The target is a halobacterial output domain-containing protein from unclassified Halobacteriales, possibly a single domain of it: MESVPGRIVGRIVNEVARETGRDPVALPPLYEIVDPDALSVVVETLDNGTVAFRYAECEVALQSGEGIDVRPVDQSGDERTGASEHLE

The starting binder is a nanobody: QVQLQESGGGLVQSGGSLRLSCAASRNINTLFLVGWYRQAPGNQRELVASILRAGVVAYVDSVKGRFTISRDIAENTVYLQMNSLNPEDTAVYYCKGEARRGGETYEYWGKGTQVTVSS

Backbone model:
Amino acid sequence: MESVPGRIVGRIVNEVARETGRDPVALPPLYEIVDPDALSVVVETLDNGTVAFRYAECEVALQSGEGIDVRPVDQSGDERTGASEHLE
Amino acid sequence: QVQLQESGGGLVQSGGSLRLSCAASRNINTLFLVGWYRQAPGNQRELVASILRAGVVAYVDSVKGRFTISRDIAENTVYLQMNSLNPEDTAVYYCKGEARRGGETYEYWGKGTQVTVSS
Repeated sequence: MESVPGRIVGRIVNEVARETGRDPVALPPLYEIVDPDALSVVVETLDNGTVAFRYAECEVALQSGEGIDVRPVDQSGDERTGASEHLE
Repeated sequence: QVQLQESGGGLVQSGGSLRLSCAASRNINTLFLVGWYRQAPGNQRELVASILRAGVVAYVDSVKGRFTISRDIAENTVYLQMNSLNPEDTAVYYCKGEARRGGETYEYWGKGTQVTVSS
């Protein structure tokens, strides 16, 4: 990774766009959800850790030194068989 | 400028719970990042959990599901609820706050609180 803050923001937005089928420019700005500089500091500081948050109707999980996992949140509410059971 | 004071440490049996508090002397919203770190004897200080200004949280994997970080803005306090403690959680726990102003990072550390988990 060459530029951690810019790279992590772009990757999150692109992964969420792919999962939701939405144009990246139509997604809410990520900075309204999380400060990218703070996010980068935490991801770089954790040793085998996870940052998780909701963004654009998805659960986003970043693993330190690993990839980004994006899973849709089921809007029906009480769904117990969906991706929400794999949130860590 | 900001002073941080930890409390809530102590001796607890394995499987027990503790709640740590990190009280800020001034508006905690000036900190874009607050984290709990721990240092066991002979080890380096390690990040355990963090809370970002917007309420996004992060945990090291070894405490995920057992520890919960939270913030009460009205009380200027960040909490770490520690459940299912085991002896490997024994350490001095430190609160760290970070602020950014004009491209500069300012760090504030508490003095630490001892957590000892007996078997």

The target's site combines a largely hydrophobic helical surface (I33, D37, A38, L39, V41, V42, T45), a strand (G49 to F53) and loop residues (V34, L46 to N48). Numbering runs sequentially along each chain, not by an antibody scheme. All structures and outcomes here are computed, not measured. Each design modifies the baseline, the best binder so far.

Problem: The binder's Y59, in CDR2, forms a backbone-to-backbone hydrogen bond with target T50. What does Y59->I do?

Solution: Predicted affinity is lower. The bond survives, but the binder loses packing against target V41, V42 and T45, suggesting that this side chain influences how the nanobody sits.

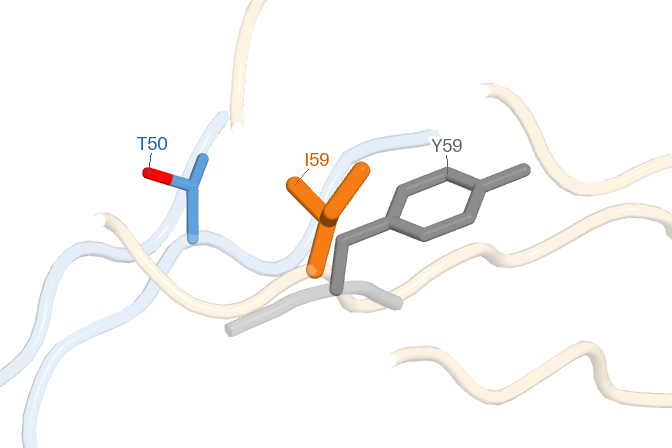
Y59->I beside target T50, with the old side chain gray, the new one orange and target residues blue. The close-ups each come from a single predicted structure, whose polar contacts are dashed; some don't hold up in repeat predictions, and the text doesn't count them.

Problem: In CDR3, the binder's R100 packs against target D37 and forms a salt bridge with it. What about R100->Y?

Solution: The design is inferior by the score. Tyrosine hydrogen-bonds to target D35 instead, probably a poor trade for a pair of opposite charges.

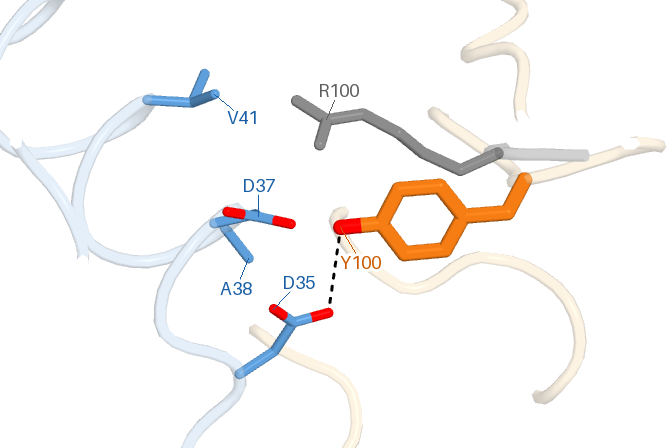
R100->Y with target D35, D37, A38 and V41.

Problem: The binder's CDR2 rests L52 on target A38 and L39, while A54 grazes target I33. How do L52->V and A54->G fare?

Solution: This design is far less likely to bind, by the model, and has no reliable pose. Valine may fall short of the helix, or glycine may loosen the loop.

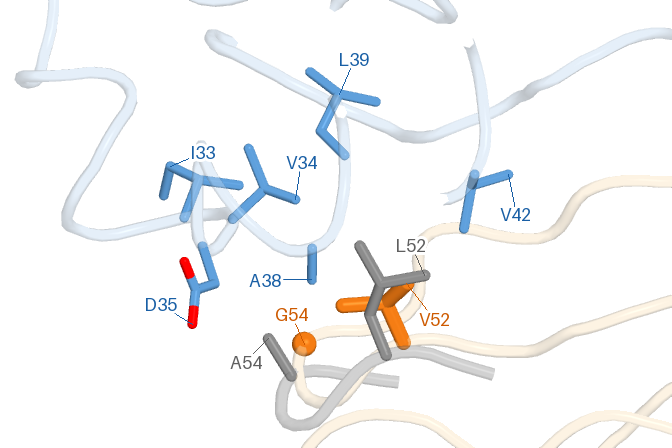
L52->V and A54->G near target I33, A38 and L39.

Problem: Also in CDR2, V56 contacts target V34 and F53, and A58 contacts target V51. What follows from V56->A with A58->P?

Solution: The pair is computed to be highly unfavorable, leaving the placement uncertain. Alanine offers less hydrophobic surface, and proline could distort the backbone beside the target's strand.

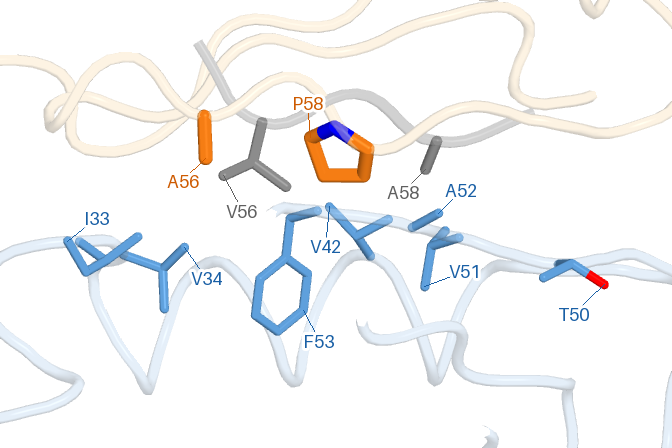
V56->A and A58->P near target V34, V51 and F53.

Problem: L52 lies on target A38 and L39, and A58 on target V51. What happens with L52->D and A58->E?

Solution: Predicted affinity falls sharply, and no dependable complex emerges. Either acid would face nonpolar surface, where shedding its water is likely costly.

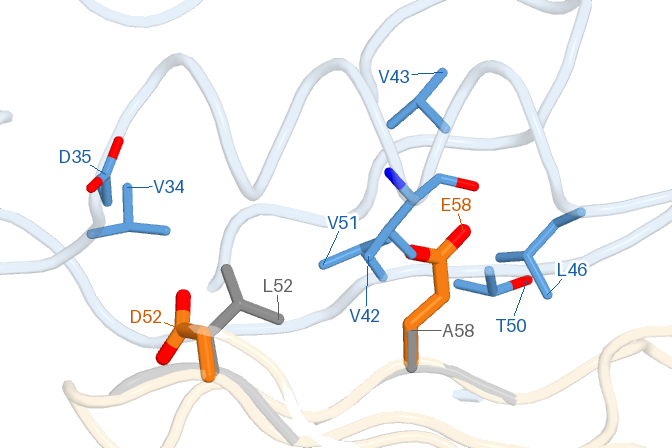
L52->D and A58->E, laid onto the earlier design's pose, near target V42, L46 and V51.

Problem: The binder's F32, in CDR1, touches target A38, and Y59 bonds to the backbone of target T50. How do F32->L and Y59->L compare?

Solution: They are expected to reduce affinity. L32 reaches target D35, D37 and A38, while L59 keeps the bond and meets target E88. However, the binder's L33 and S50 leave target V42, perhaps a greater loss than leucines beside acids can repay.

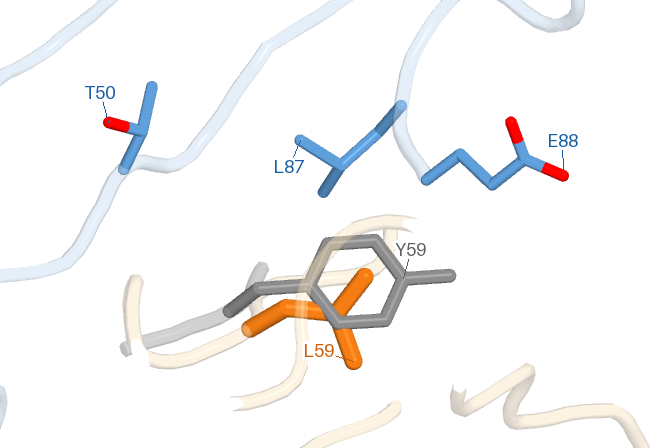
Y59->L with target T50, L87 and E88.

Problem: V56 sits against target V34 and F53, and R100 pairs with target D37. What is the effect of V56->Y plus R100->N?

Solution: By the score, the design is greatly inferior, and its pose is unresolved. Tyrosine may crowd its niche, and neutral asparagine cannot form a salt bridge.

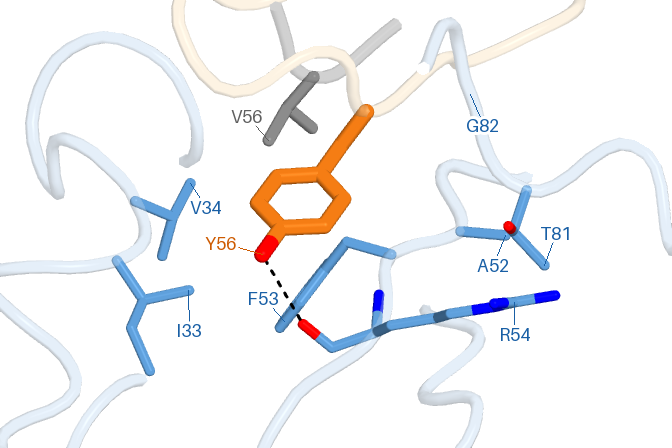
V56->Y near target I33, V34 and F53.

Problem: The binder's A58 touches target V51. What does A58->L change?

Solution: Predicted affinity is about the same, so the baseline stays. Leucine reaches target T45 as well as V51, but the pose shifts. The binder's F32 and L52 gain contact with target V41 while its L33 loses V41 and V42, so gains and losses seem to cancel.

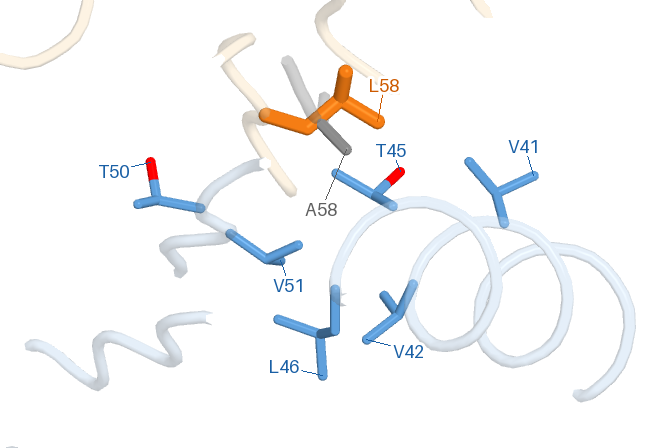
A58->L with target T45, L46 and V51.

Problem: L52 covers target A38 and L39. What comes of L52->N alone?

Solution: Binding becomes much less likely, by the model, with no trustworthy pose. Asparagine is close to leucine in size but polar, which suggests that this position needs hydrophobic character.

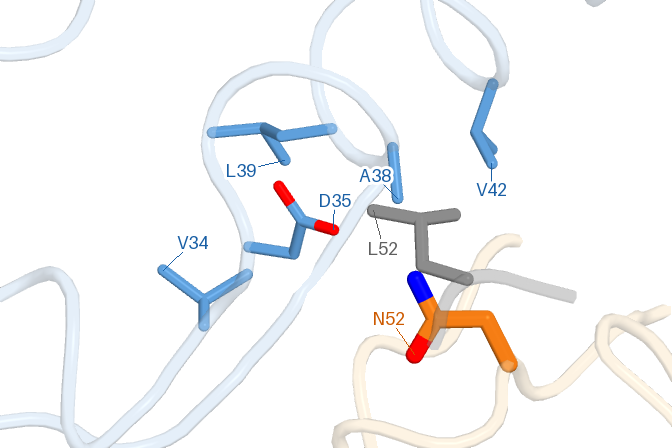
L52->N near target A38, L39 and V42.

Problem: The binder's L33, in CDR1, packs against target V41 and V42, while V57 skims the target's strand at T50 to A52. What do L33->V and V57->T bring?

Solution: The pair is computed to be roughly neutral and is not kept. V33 touches target A38 instead, and T57 makes a backbone hydrogen bond with target A52, possibly offsetting the lost packing.

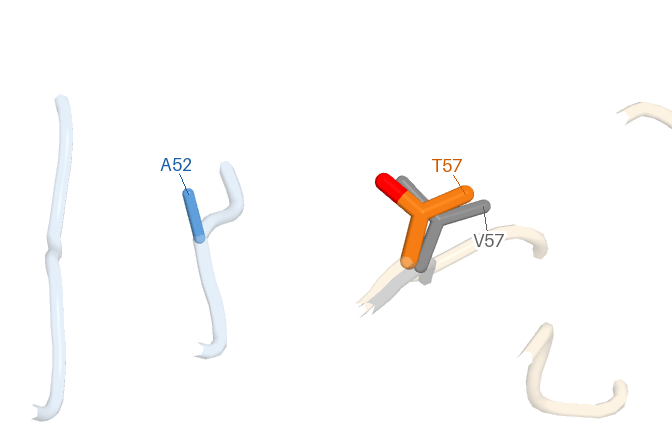
V57->T beside target A52.

Problem: In CDR2, S50 contacts target V42, and A54 brushes target I33. Where do S50->P and A54->S lead?

Solution: The design is superior by the score and becomes the baseline. P50 stays on target V42, S54 lightly touches target I33 and V34, and the binder's F32 gains target D37. Proline may suit the nonpolar valine and stiffen CDR2, though neither replacement is tested alone.

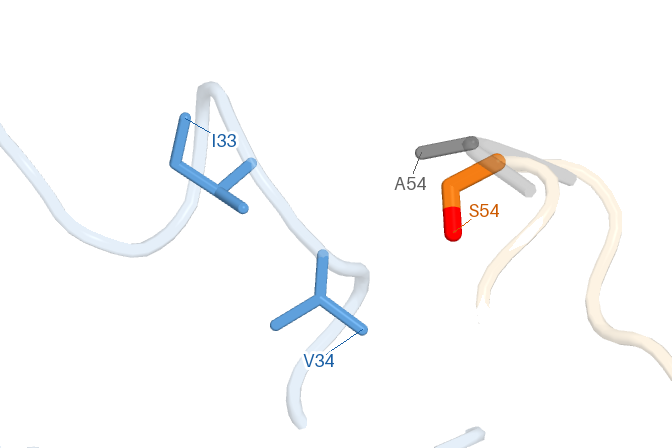
A54->S with target I33 and V34.

Problem: On this baseline, V56 still meets target V34 and F53. How does V56->L fare?

Solution: It is expected to reduce affinity. Leucine adds target V51 to those contacts, but the binder's L33 loses target V42. The longer side chain may nudge the binder away from the helix.

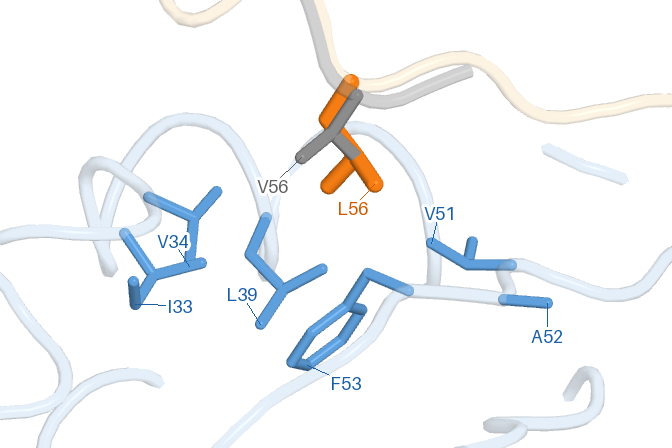
V56->L with target V34, V51 and F53.

Problem: F32 now touches target D37 and A38, and L52 also touches target A38. What about F32->V with L52->V?

Solution: Predicted affinity is far lower, and the model finds no convincing placement. Shortening both side chains plausibly leaves too little cover around target A38.

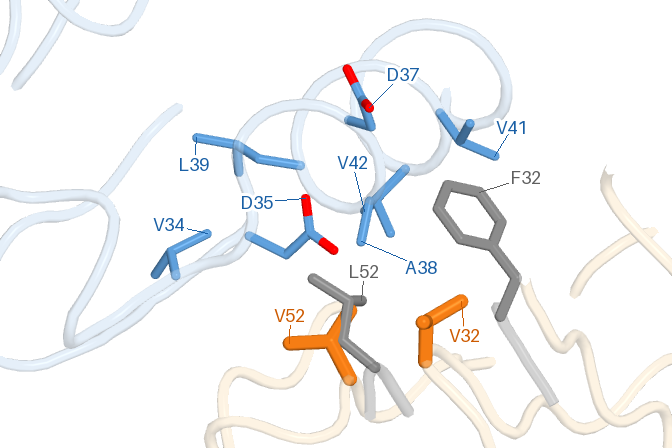
F32->V and L52->V near target D37, A38 and L39.

Problem: L33 rests on target V41 and V42, and Y59 holds the backbone bond to target T50. What results from L33->G and Y59->F?

Solution: The combination is computed to be strongly unfavorable, with no credible pose. Losing the whole leucine side chain seems more disruptive than losing a hydroxyl, but the two effects are not separated.

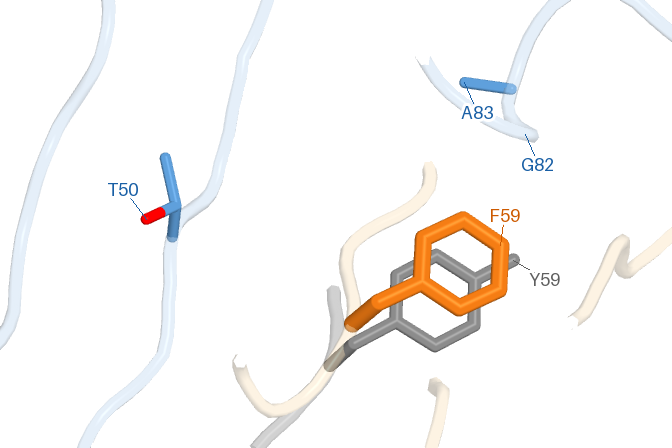
Y59->F near target T50, G82 and A83.

Problem: With those same contacts in place, L33 on target V41 and V42 and Y59 bonded to target T50, what do L33->I and Y59->I do?

Solution: This design is more likely to bind, by the model, and both replacements join the baseline. The binder's I33 packs against target A38 and V41, and I59 preserves the bond. Y59->I was unfavorable alone, so its effect may depend on isoleucine at 33 or on the binder's P50 and S54.

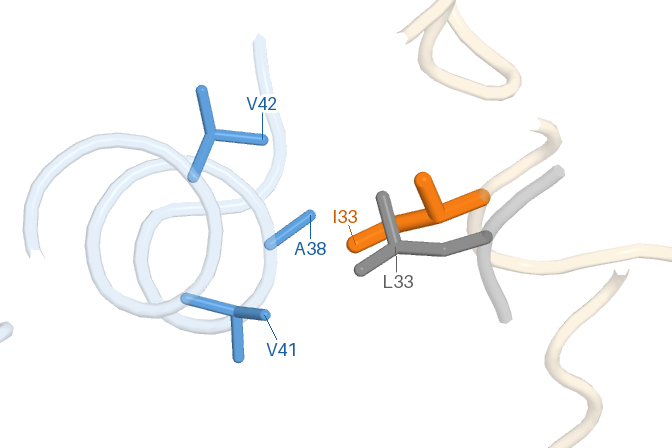
L33->I with target A38, V41 and V42.

Problem: The binder's A58 remains against target V51. What is the effect of A58->G?

Solution: Predicted affinity is higher, and G58 is carried forward. Glycine only grazes target T50 and V51, but the binder's I33 and L52 both gain target V42. Removing the methyl may let them settle onto the helix, whereas leucine at 58 brought a shift with no net gain.

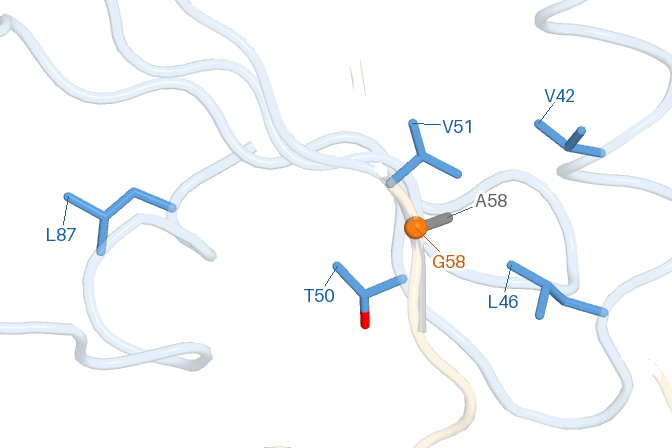
A58->G with target V42, T50 and V51.

Problem: L52 now spans target A38, L39 and V42, and I59 bonds to the backbone of target T50. How do L52->D and I59->K compare?

Solution: They are expected to reduce affinity greatly. K59 keeps the bond, and the binder's R53 gains a salt bridge with target D35. But D52 loses target L39 and puts a charge against A38 and V42, while the binder's V56 leaves target F53. Burying that charge is a likely cost.

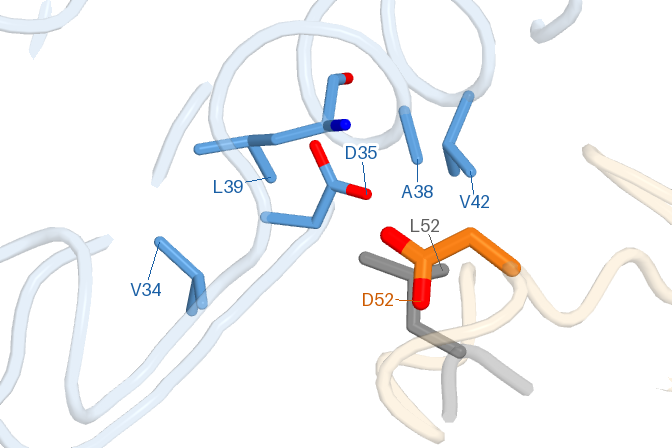
L52->D with target A38, L39 and V42.

Problem: F32 contacts target A38, and the binder's I33 contacts target A38, V41 and V42. What happens with F32->W and I33->V?

Solution: By the score, the design is about level, and the baseline stands. Tryptophan spreads over target D35, D37, A38 and V41, while V33 only skims target V42. The larger ring may compensate for its smaller neighbor.

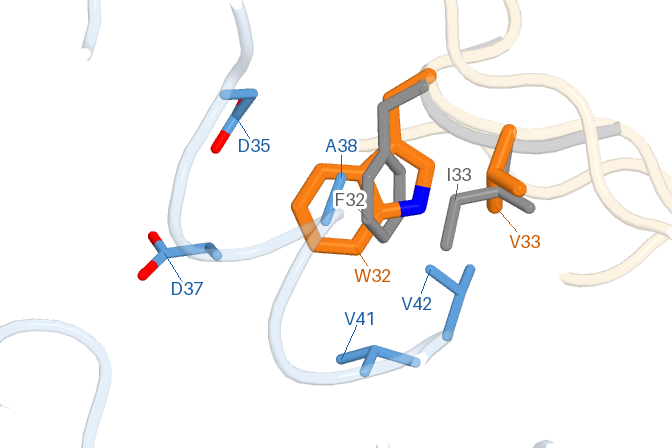
F32->W and I33->V with target D37, A38, V41 and V42.

Problem: G58 lies lightly against target T50 and V51, and I59 makes the backbone bond to target T50. What do G58->S and I59->T yield?

Solution: The pair is computed to be unfavorable. S58 hydrogen-bonds to the backbone of target T50 and packs against V51, and the binder's R53 pairs with target D35. Yet T59 loses its bond, and the binder's I33 and L52 leave target V42. The new polar contacts apparently do not cover those losses.

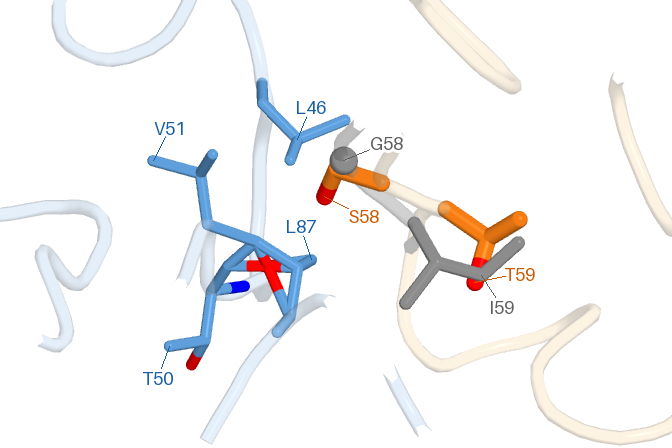
G58->S and I59->T with target L46, T50 and V51.

The best design overall carries L33->I, S50->P, A54->S, A58->G and Y59->I. It has a confidently modelled interface and is far superior to the start by the score.

Its sequence is: QVQLQESGGGLVQSGGSLRLSCAASRNINTLFIVGWYRQAPGNQRELVAPILRSGVVGIVDSVKGRFTISRDIAENTVYLQMNSLNPEDTAVYYCKGEARRGGETYEYWGKGTQVTVSS

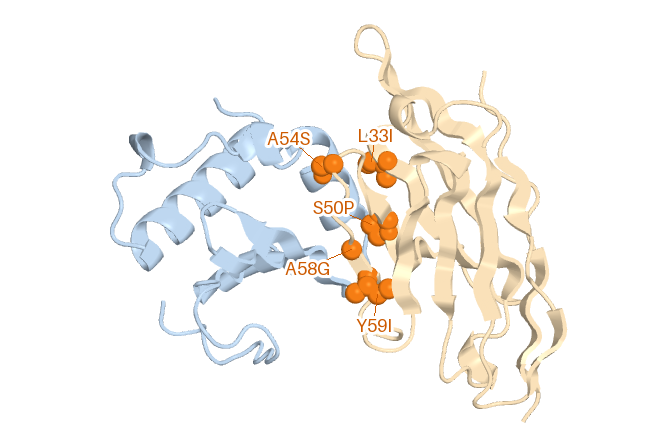
The final complex, with the target pale blue, the binder pale orange and side chains that differ from the start as orange spheres.

The predictions favor a binder that covers the target's A38, L39, V41 and V42 with hydrophobic side chains. Leucine at binder position 52 has the clearest support, since every design replacing it fares far worse. Around it, the favored arrangement has an aromatic residue at 32, isoleucine at 33 and proline at 50, with the binder's framework L47 on target T45 and L46.

Along the target's strand, fit appears to matter more than bulk. The model prefers valine at binder position 56, against target V34 and F53, and glycine at 58. Position 59 bonds to target T50 through its backbone, and isoleucine is favored there only alongside other replacements. At the edges, the binder's D61 hydrogen-bonds to target N48 and T50, and R100 supplies a positive charge for target D37.

The predictions argue against polar or charged residues at binder position 52, larger side chains at 56, giving up the arginine at 100, and adding contacts at the expense of packing on target V42.